# Substitutions in a minibinder against a bacterial DUF6985 domain-containing protein

The target is a bacterial DUF6985 domain-containing protein.

Target sequence: MTTIVVSYFDGAEVELDEEPDPDAPESAAALASFLALTEADRLLDTRHVFAFYKDYYEEAGKPEWLDAEMGVPQSPADIWDHVTPGPVTVKKGRKEDENWYVVMQAECGWDVERGLMMVWRNGATLTKVGGYNGHLTNVNAYADPALEAVVYKARNPEYTTRIAE

Starting binder sequence: MRRERRRRLRERYRYFIRRMSRQLRALERIYREIKASDDYDEDEKEEIEDSYEERKRYYERIIRKYRKLLREER

Predicted starting complex, target first:
Amino acid sequence: MTTIVVSYFDGAEVELDEEPDPDAPESAAALASFLALTEADRLLDTRHVFAFYKDYYEEAGKPEWLDAEMGVPQSPADIWDHVTPGPVTVKKGRKEDENWYVVMQAECGWDVERGLMMVWRNGATLTKVGGYNGHLTNVNAYADPALEAVVYKARNPEYTTRIAE
Amino acid sequence: MRRERRRRLRERYRYFIRRMSRQLRALERIYREIKASDDYDEDEKEEIEDSYEERKRYYERIIRKYRKLLREER
């Protein structure tokens, strides 16, 4: 079992599911780029994860048990207190997608059943946040090319987030 | 009050264990049906298998987590 130290999550140690493919140097490069991300990069990504929480919270009917377990976040950045990093895998995009993706199977305090899937394109850019659905991109998950820049695809469109332009 | 909070906490842990176990069994059943089917090509089955394995690992991890927490709260 291999573990890695993730500076994006303040030095947390998580399992790396597979060593990078030695015949695909892009895999190792994506992992290296991910390991170079820092807490500052995570804080810049806060709005995506916070949007997932808000969308879930409203869809679930603002459940009292969640308020009792998590409290009400006083700022968006407080949401990270309720995220637990998890195992990491590096995967190549499907078919004509030449990108490599770093995928983390994290946990969150709100959607325990679906968890928190986070995906960094080429290890550098957070491009997908949401409940675990088995797809590397929102384009594939929803069969919709218009979602290329969407990071969290919300049920309430107000909470949909995008890569900053 | 502390005893009642601990009881409610243990009940929540049991609920998550049962819920995740049910979801895992349903996932395994659906996957077996898909693998046995002739309605899916090789690429489709590979995509489905990747999704299945990832979701299975998550459910198993959560079940282990809450079983551990339940033992610690006894």

All structures and all effects of substitutions are inferred from computational predictions, not measured.

## R19K/Y58N/Y66S

For the R19K/Y58N/Y66S variant, predicted binding deteriorates sharply from the starting baseline. In that baseline, binder Arg19 forms a salt bridge with target Glu113, and binder Tyr66 rests against target Val112. Binder Tyr58 lies across target Gln105, Arg114 and Gly115 and hydrogen-bonds to the target backbone. The variant cannot be placed reliably. Losing two aromatic rings is a plausible cause, but the substitutions are not separated.

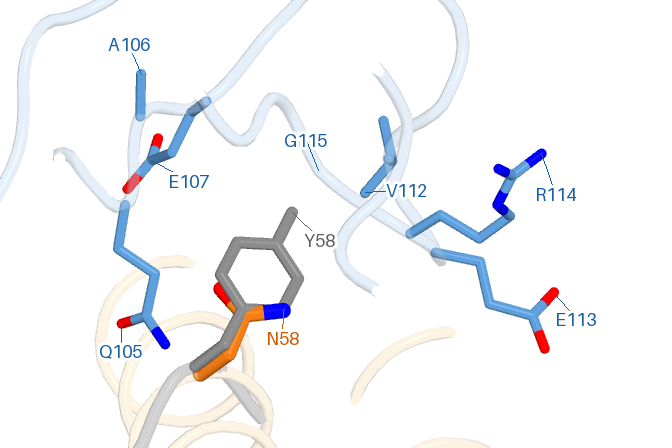
Y58N overlaid on the baseline pose near target Gln105, Arg114 and Gly115, with the old side chain gray, the new one orange and target residues blue. Each close-up shows one of several predicted models, with close polar atoms joined by dashes; some don't hold up in repeat predictions, and the text doesn't count them.

## S51Q

The S51Q change is predicted to hurt binding. Ser51, on binder helix 2, only grazes target Gly134. Glutamine makes no more contact, and the binder adopts a different pose, which suggests that the longer polar side chain fits poorly here.

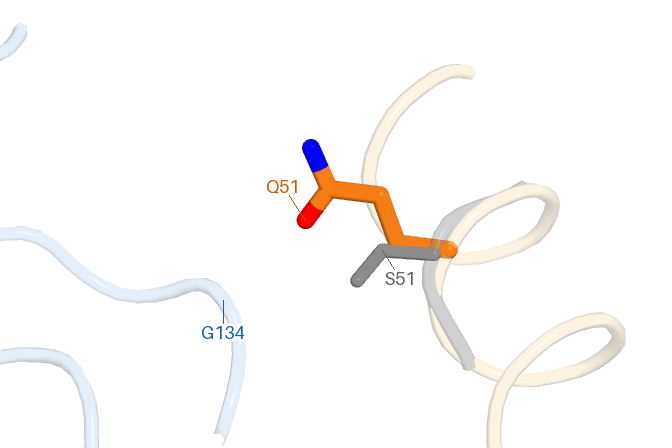
S51Q beside target Gly134, with the baseline binder overlaid on the new pose.

## L9H/I62T

L9H/I62T is expected to render the binder much less potent at binding the target. In the baseline, binder Leu9 brushes target Glu69 and binder Ile62 leans on target Glu107. No dependable complex emerges for the variant. Both replacements are more polar and might disturb the interface or the packing between the binder's helices.

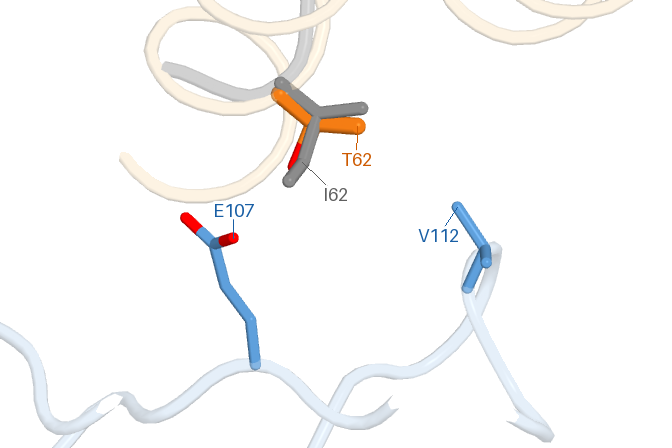
I62T overlaid on the baseline pose near target Glu107 and Val112.

## R12Y/Y59D/I62L

With R12Y/Y59D/I62L present, the binder's modelled hold on the target loosens greatly. Binder Arg12 originally contacts target Trp65 and pairs with target Glu69, while binder Tyr59 and Ile62 sit by target Glu113 and Glu107, respectively. Aspartate at position 59 could be repelled by this acidic patch, but without a reliable placement the cause remains open.

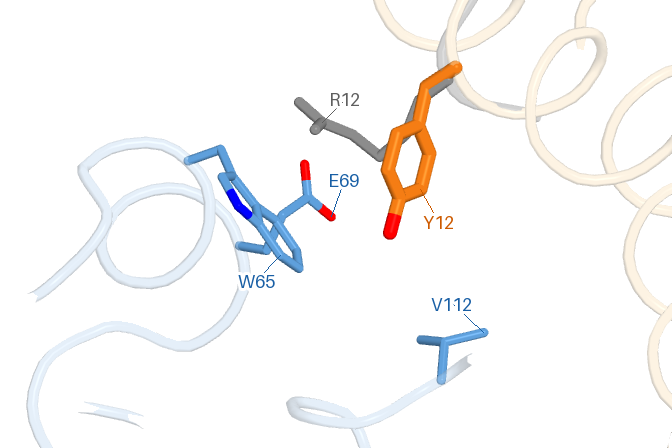
R12Y overlaid on the baseline pose near target Trp65, Glu69 and Val112.

## Y58W

For the Y58W variant, predicted binding improves. Binder Trp58, on helix 2, keeps the tyrosine's contacts with target Gln105, Arg114 and Gly115 and extends to Ala106 and Glu107. A hydrogen bond to the backbone of target Glu113 replaces those to Val112 and Gly115. The larger ring apparently covers this surface better while still supplying a hydrogen-bond donor. Although binder Glu47 draws away from target Arg94, this design becomes the baseline.

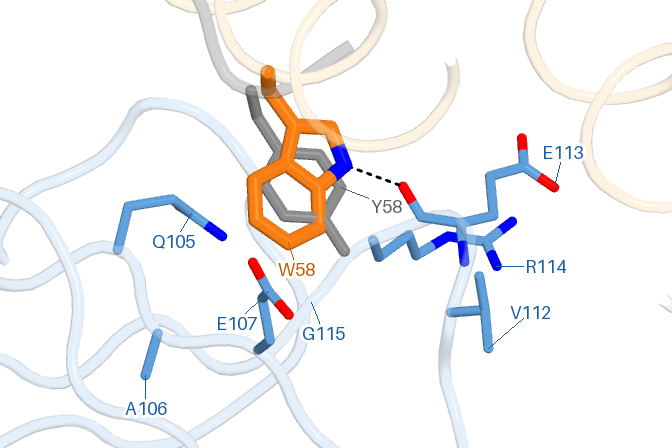
Y58W among target Gln105 to Glu107 and Val112 to Gly115.

## Y66F

The Y66F change is predicted to hurt binding severely. Binder Tyr66 lies against target Val112, and removing only its hydroxyl leaves no trustworthy binding arrangement. Phenylalanine should be able to make the same nonpolar contact, so the contacts do not explain the loss.

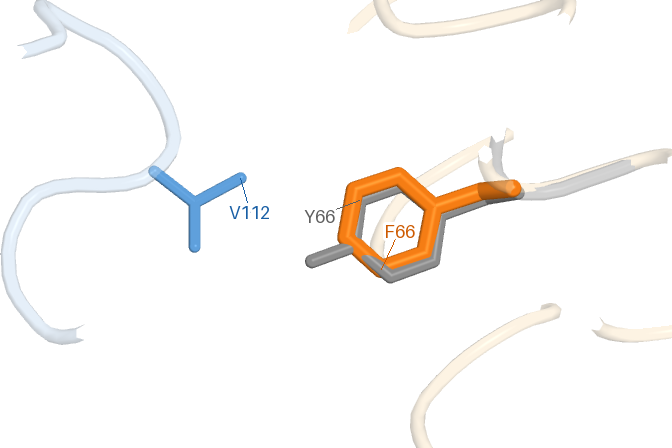
Y66F overlaid on the baseline pose beside target Val112.

## R61F

R61F renders the binder far less potent in the prediction. Binder Arg61 hydrogen-bonds to the backbone of target Gln105 and forms a salt bridge with target Glu107. Phenylalanine still touches Glu107 but can make neither polar interaction, which probably accounts for the loss. The binder also moves, and its Gln23 loses a hydrogen bond to target Glu113.

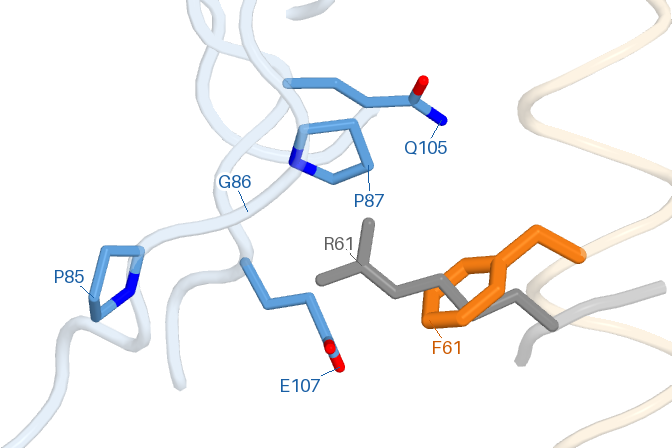
R61F near target Pro87, Gln105 and Glu107.

## R55E

With R55E present, the binder's hold is expected to loosen greatly. Binder Arg55 lies against target Tyr132 and donates a hydrogen bond to the backbone of target Glu113. Glutamate only skims target Tyr132 and Asn133, and the binder sits differently. Replacing a donor with a negative group near an acidic residue is a likely cause.

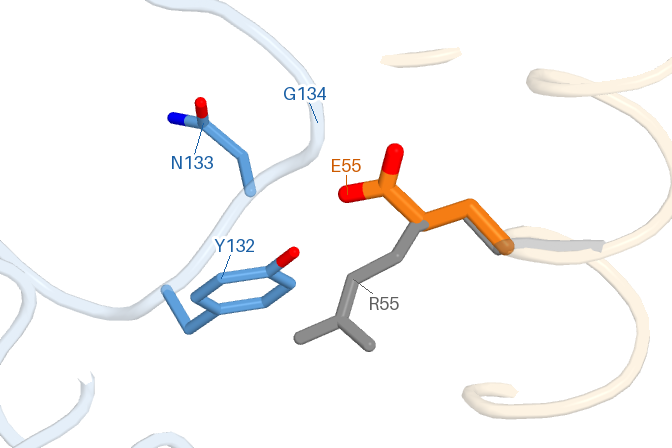
R55E near target Tyr132, Asn133 and Gly134, with the baseline binder overlaid on the new pose.

## F16W/E47Y

For the F16W/E47Y variant, computed binding improves. On helix 1, binder Trp16 contacts target Trp65 and Val112, as phenylalanine does. On helix 2, binder Tyr47 settles against target Arg94, which glutamate hardly reaches, and hydrogen-bonds to the backbone of target Gly134. The new contacts belong to Tyr47, but either larger side chain may contribute. Both substitutions enter the baseline.

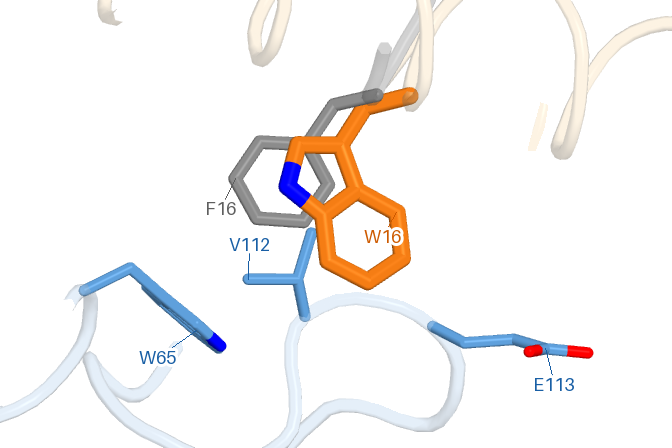
F16W near target Trp65, Val112 and Glu113.

## R12I/Q23G/E54R

The R12I/Q23G/E54R change is predicted to hurt binding badly. Binder Ile12 loses the arginine's contacts with target Trp65 and Glu69, and binder Gly23 loses the hydrogen bond to target Glu113. Binder Arg54 turns a salt bridge with target Lys91 into a close approach of positive charges. Any of these could contribute, as could glycine's low helix propensity.

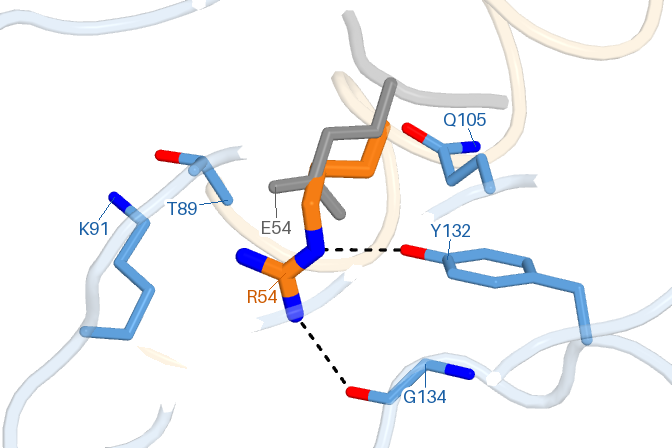
E54R near target Lys91, Gln105, Tyr132 and Gly134.

## R57K/Y66F

R57K/Y66F is expected to render the binder less potent. Binder Arg57 forms a salt bridge with target Asp17, whereas the shorter lysine makes only glancing contacts. Binder Phe66 stays against target Val112, but binder Tyr47 and Glu54 lose hydrogen bonds. Because Y66F alone is unfavorable on an earlier baseline, the lost salt bridge need not be the cause.

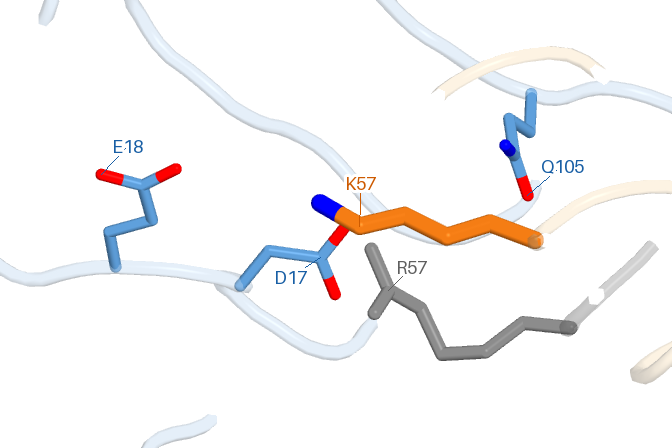
R57K near target Asp17, Glu18 and Gln105.

## M20F

With M20F present, the modelled hold loosens markedly. Met20, on binder helix 1, rests against target Glu113. Phenylalanine keeps that contact and adds target Val112, but binder Arg12 and Arg61 lose their packing against target Trp65 and Glu107, respectively. The rigid ring may be harder to accommodate than flexible methionine, although these small changes do not fully explain the loss.

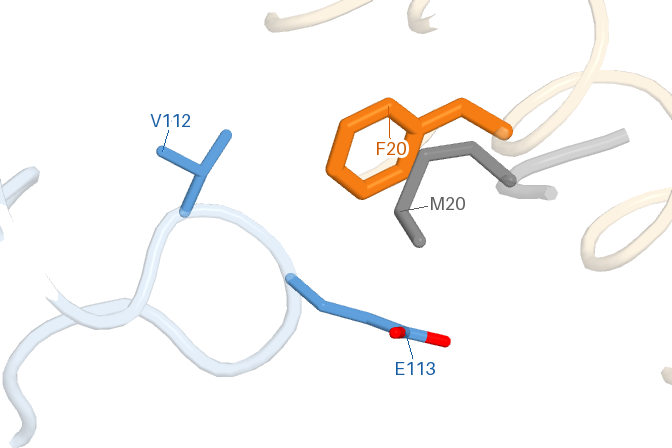
M20F beside target Val112 and Glu113.

## S51V/E54M/R67K

For the S51V/E54M/R67K variant, predicted binding improves. Binder Val51 fits against target Gly134 and His135, where serine contributes little. Binder Met54 gives up the glutamate's salt bridge and hydrogen bond and instead nestles among target Lys91, Val103, Tyr132 and Gly134. Binder Asp43 gains a salt bridge with target Arg94, while position 67 makes no lasting contact before or after.

This patch appears to favor nonpolar packing, though no substitution is tested alone. All three join the baseline.

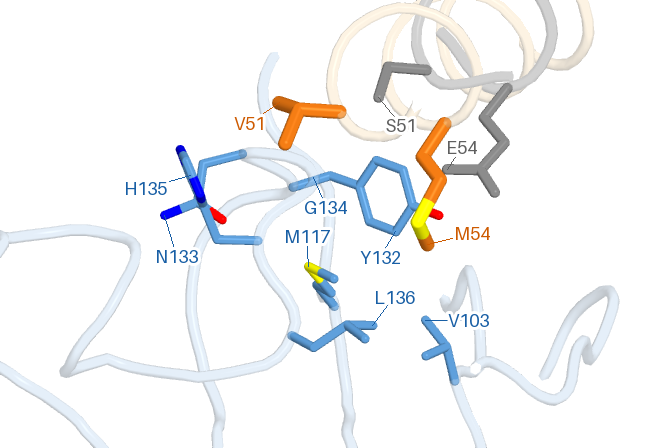
E54M and S51V near target Val103, Tyr132, Gly134 and His135.

## R7E/R55E/R57K

The R7E/R55E/R57K change is predicted to hurt binding severely. Binder position 7 stays out of steady contact, and binder Lys57 loses the salt bridge that arginine now makes with target Glu18. Binder Glu55 gains a hydrogen bond to the backbone of target Gly134, but the binder moves, and its Arg19, Met20 and Gln23 lose interactions with target Glu113. The outcome is consistent with that of R55E alone.

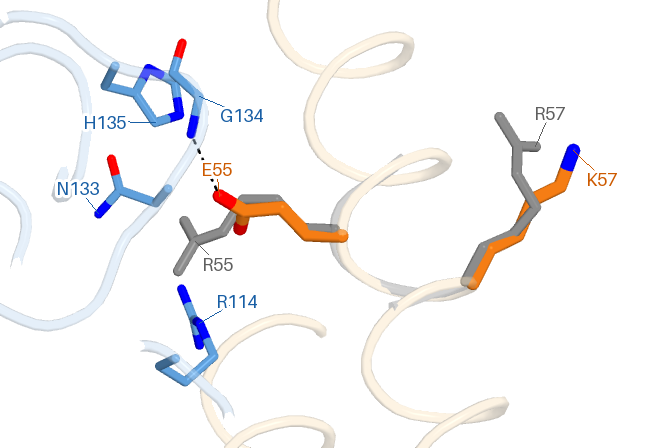
R55E and R57K with target Arg114, Asn133 and Gly134, the baseline binder overlaid on the new pose.

## Y47F

Y47F renders the binder less potent in the prediction. Binder Tyr47 contacts target Arg94, His135 and Asn140 and hydrogen-bonds to His135. Phenylalanine remains against Arg94 and His135 and adds target Gly134, but loses the hydrogen bond and the Asn140 contact. The hydroxyl therefore seems to help anchor the ring.

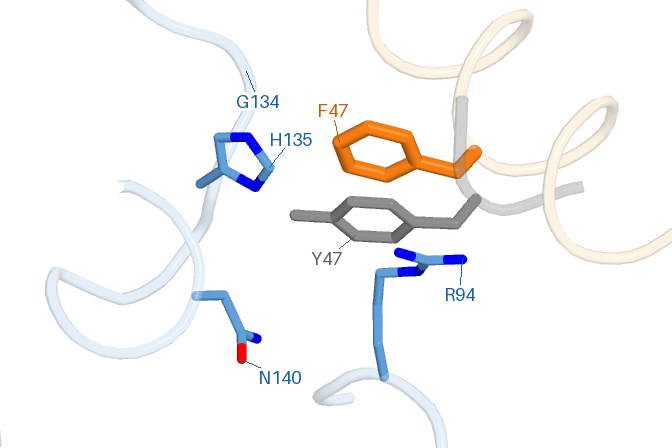
Y47F near target Arg94, Gly134, His135 and Asn140.

## M20F/R55E

With M20F/R55E present, the computed hold loosens greatly. Binder Phe20 reaches target Arg114, and binder Glu55 forms a salt bridge with it. However, the binder is displaced, and its Arg19 and Gln23 lose their bonds to target Glu113. Each substitution is unfavorable alone, and the new charge pair evidently does not compensate.

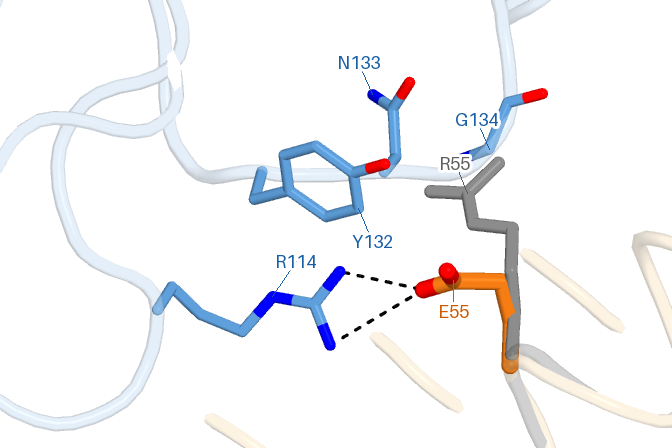
R55E near target Arg114, Tyr132 and Asn133, with the baseline binder overlaid on the new pose.

## R12H/R61W/I62K

For the R12H/R61W/I62K variant, predicted binding persists essentially unchanged. Binder His12 loses the salt bridge to target Glu69. Binder Trp61 exchanges the arginine's polar bonds for packing across target Gly86, Pro87, Gln105 and Glu107, while binder Lys62 supplies a new salt bridge to Glu107. This relocated charge may explain the contrast with R61F, as may the broader ring. The substitutions are not carried forward.

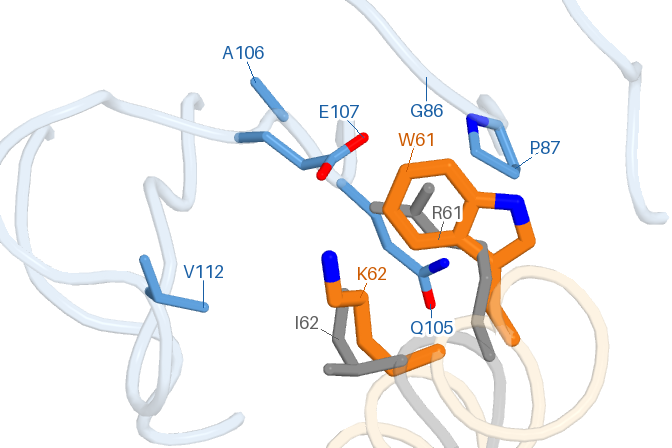
R61W and I62K near target Gly86, Pro87, Gln105 and Glu107.

## R74D

The R74D change is predicted to be roughly neutral for binding. The binder's C-terminal residue has no persistent contact with the target as either arginine or aspartate, which probably explains why the charge reversal matters little. The baseline is retained.

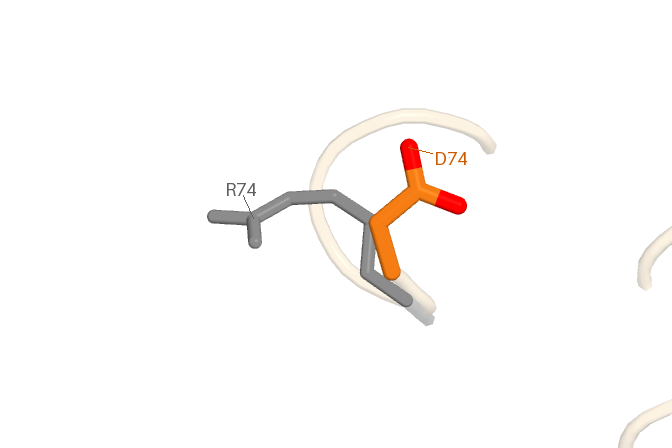
R74D, with no target residue close enough to be drawn.

## F16W/E47Y/S51V/E54M/Y58W/R67K

The best design overall combines these six substitutions. It is predicted to bind far better than the starting design, and its interface is modelled with confidence.

Final binder sequence: MRRERRRRLRERYRYWIRRMSRQLRALERIYREIKASDDYDEDEKEYIEDVYEMRKRWYERIIRKYKKLLREER

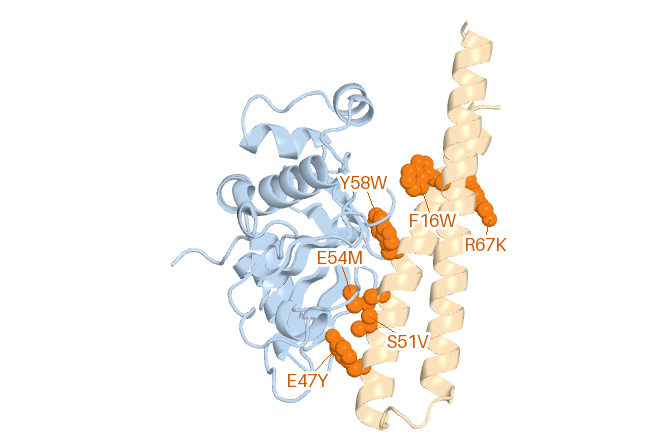
The final complex, with the target pale blue, the binder pale orange and the substituted side chains shown as orange spheres.

## What the predictions favor

Binder helix 2 carries most of the interface. The predictions favor tryptophan at position 58, where it spans target Gln105, Glu107, Arg114, Gly115 and Tyr132 and hydrogen-bonds to the backbone of Glu113. Position 47 suits tyrosine, with its ring against target Arg94 and its hydroxyl bonded to target His135. A small nonpolar residue at 51 and a flexible nonpolar one at 54 appear to suit the surface around target Gly134, although they are only tested together.

Polar contacts surround this packing. Binder Arg61 and Lys65 pair with target Glu107, binder Arg57 with target Glu18, and binder Asp43 with target Arg94 and Lys95. On helix 1, binder Trp16, Arg19, Met20 and Gln23 gather around target Glu113, and several poor designs lose contacts with that residue.

The predictions disfavor glutamate at binder position 55, glutamine at 51, and phenylalanine at 20, 47, 61 or 66. Binder Arg12 and Arg61 can be replaced in at least one combination, which adds a positive charge at 62. An added contact is no guarantee of better predicted binding, particularly when it displaces the binder from its other interactions.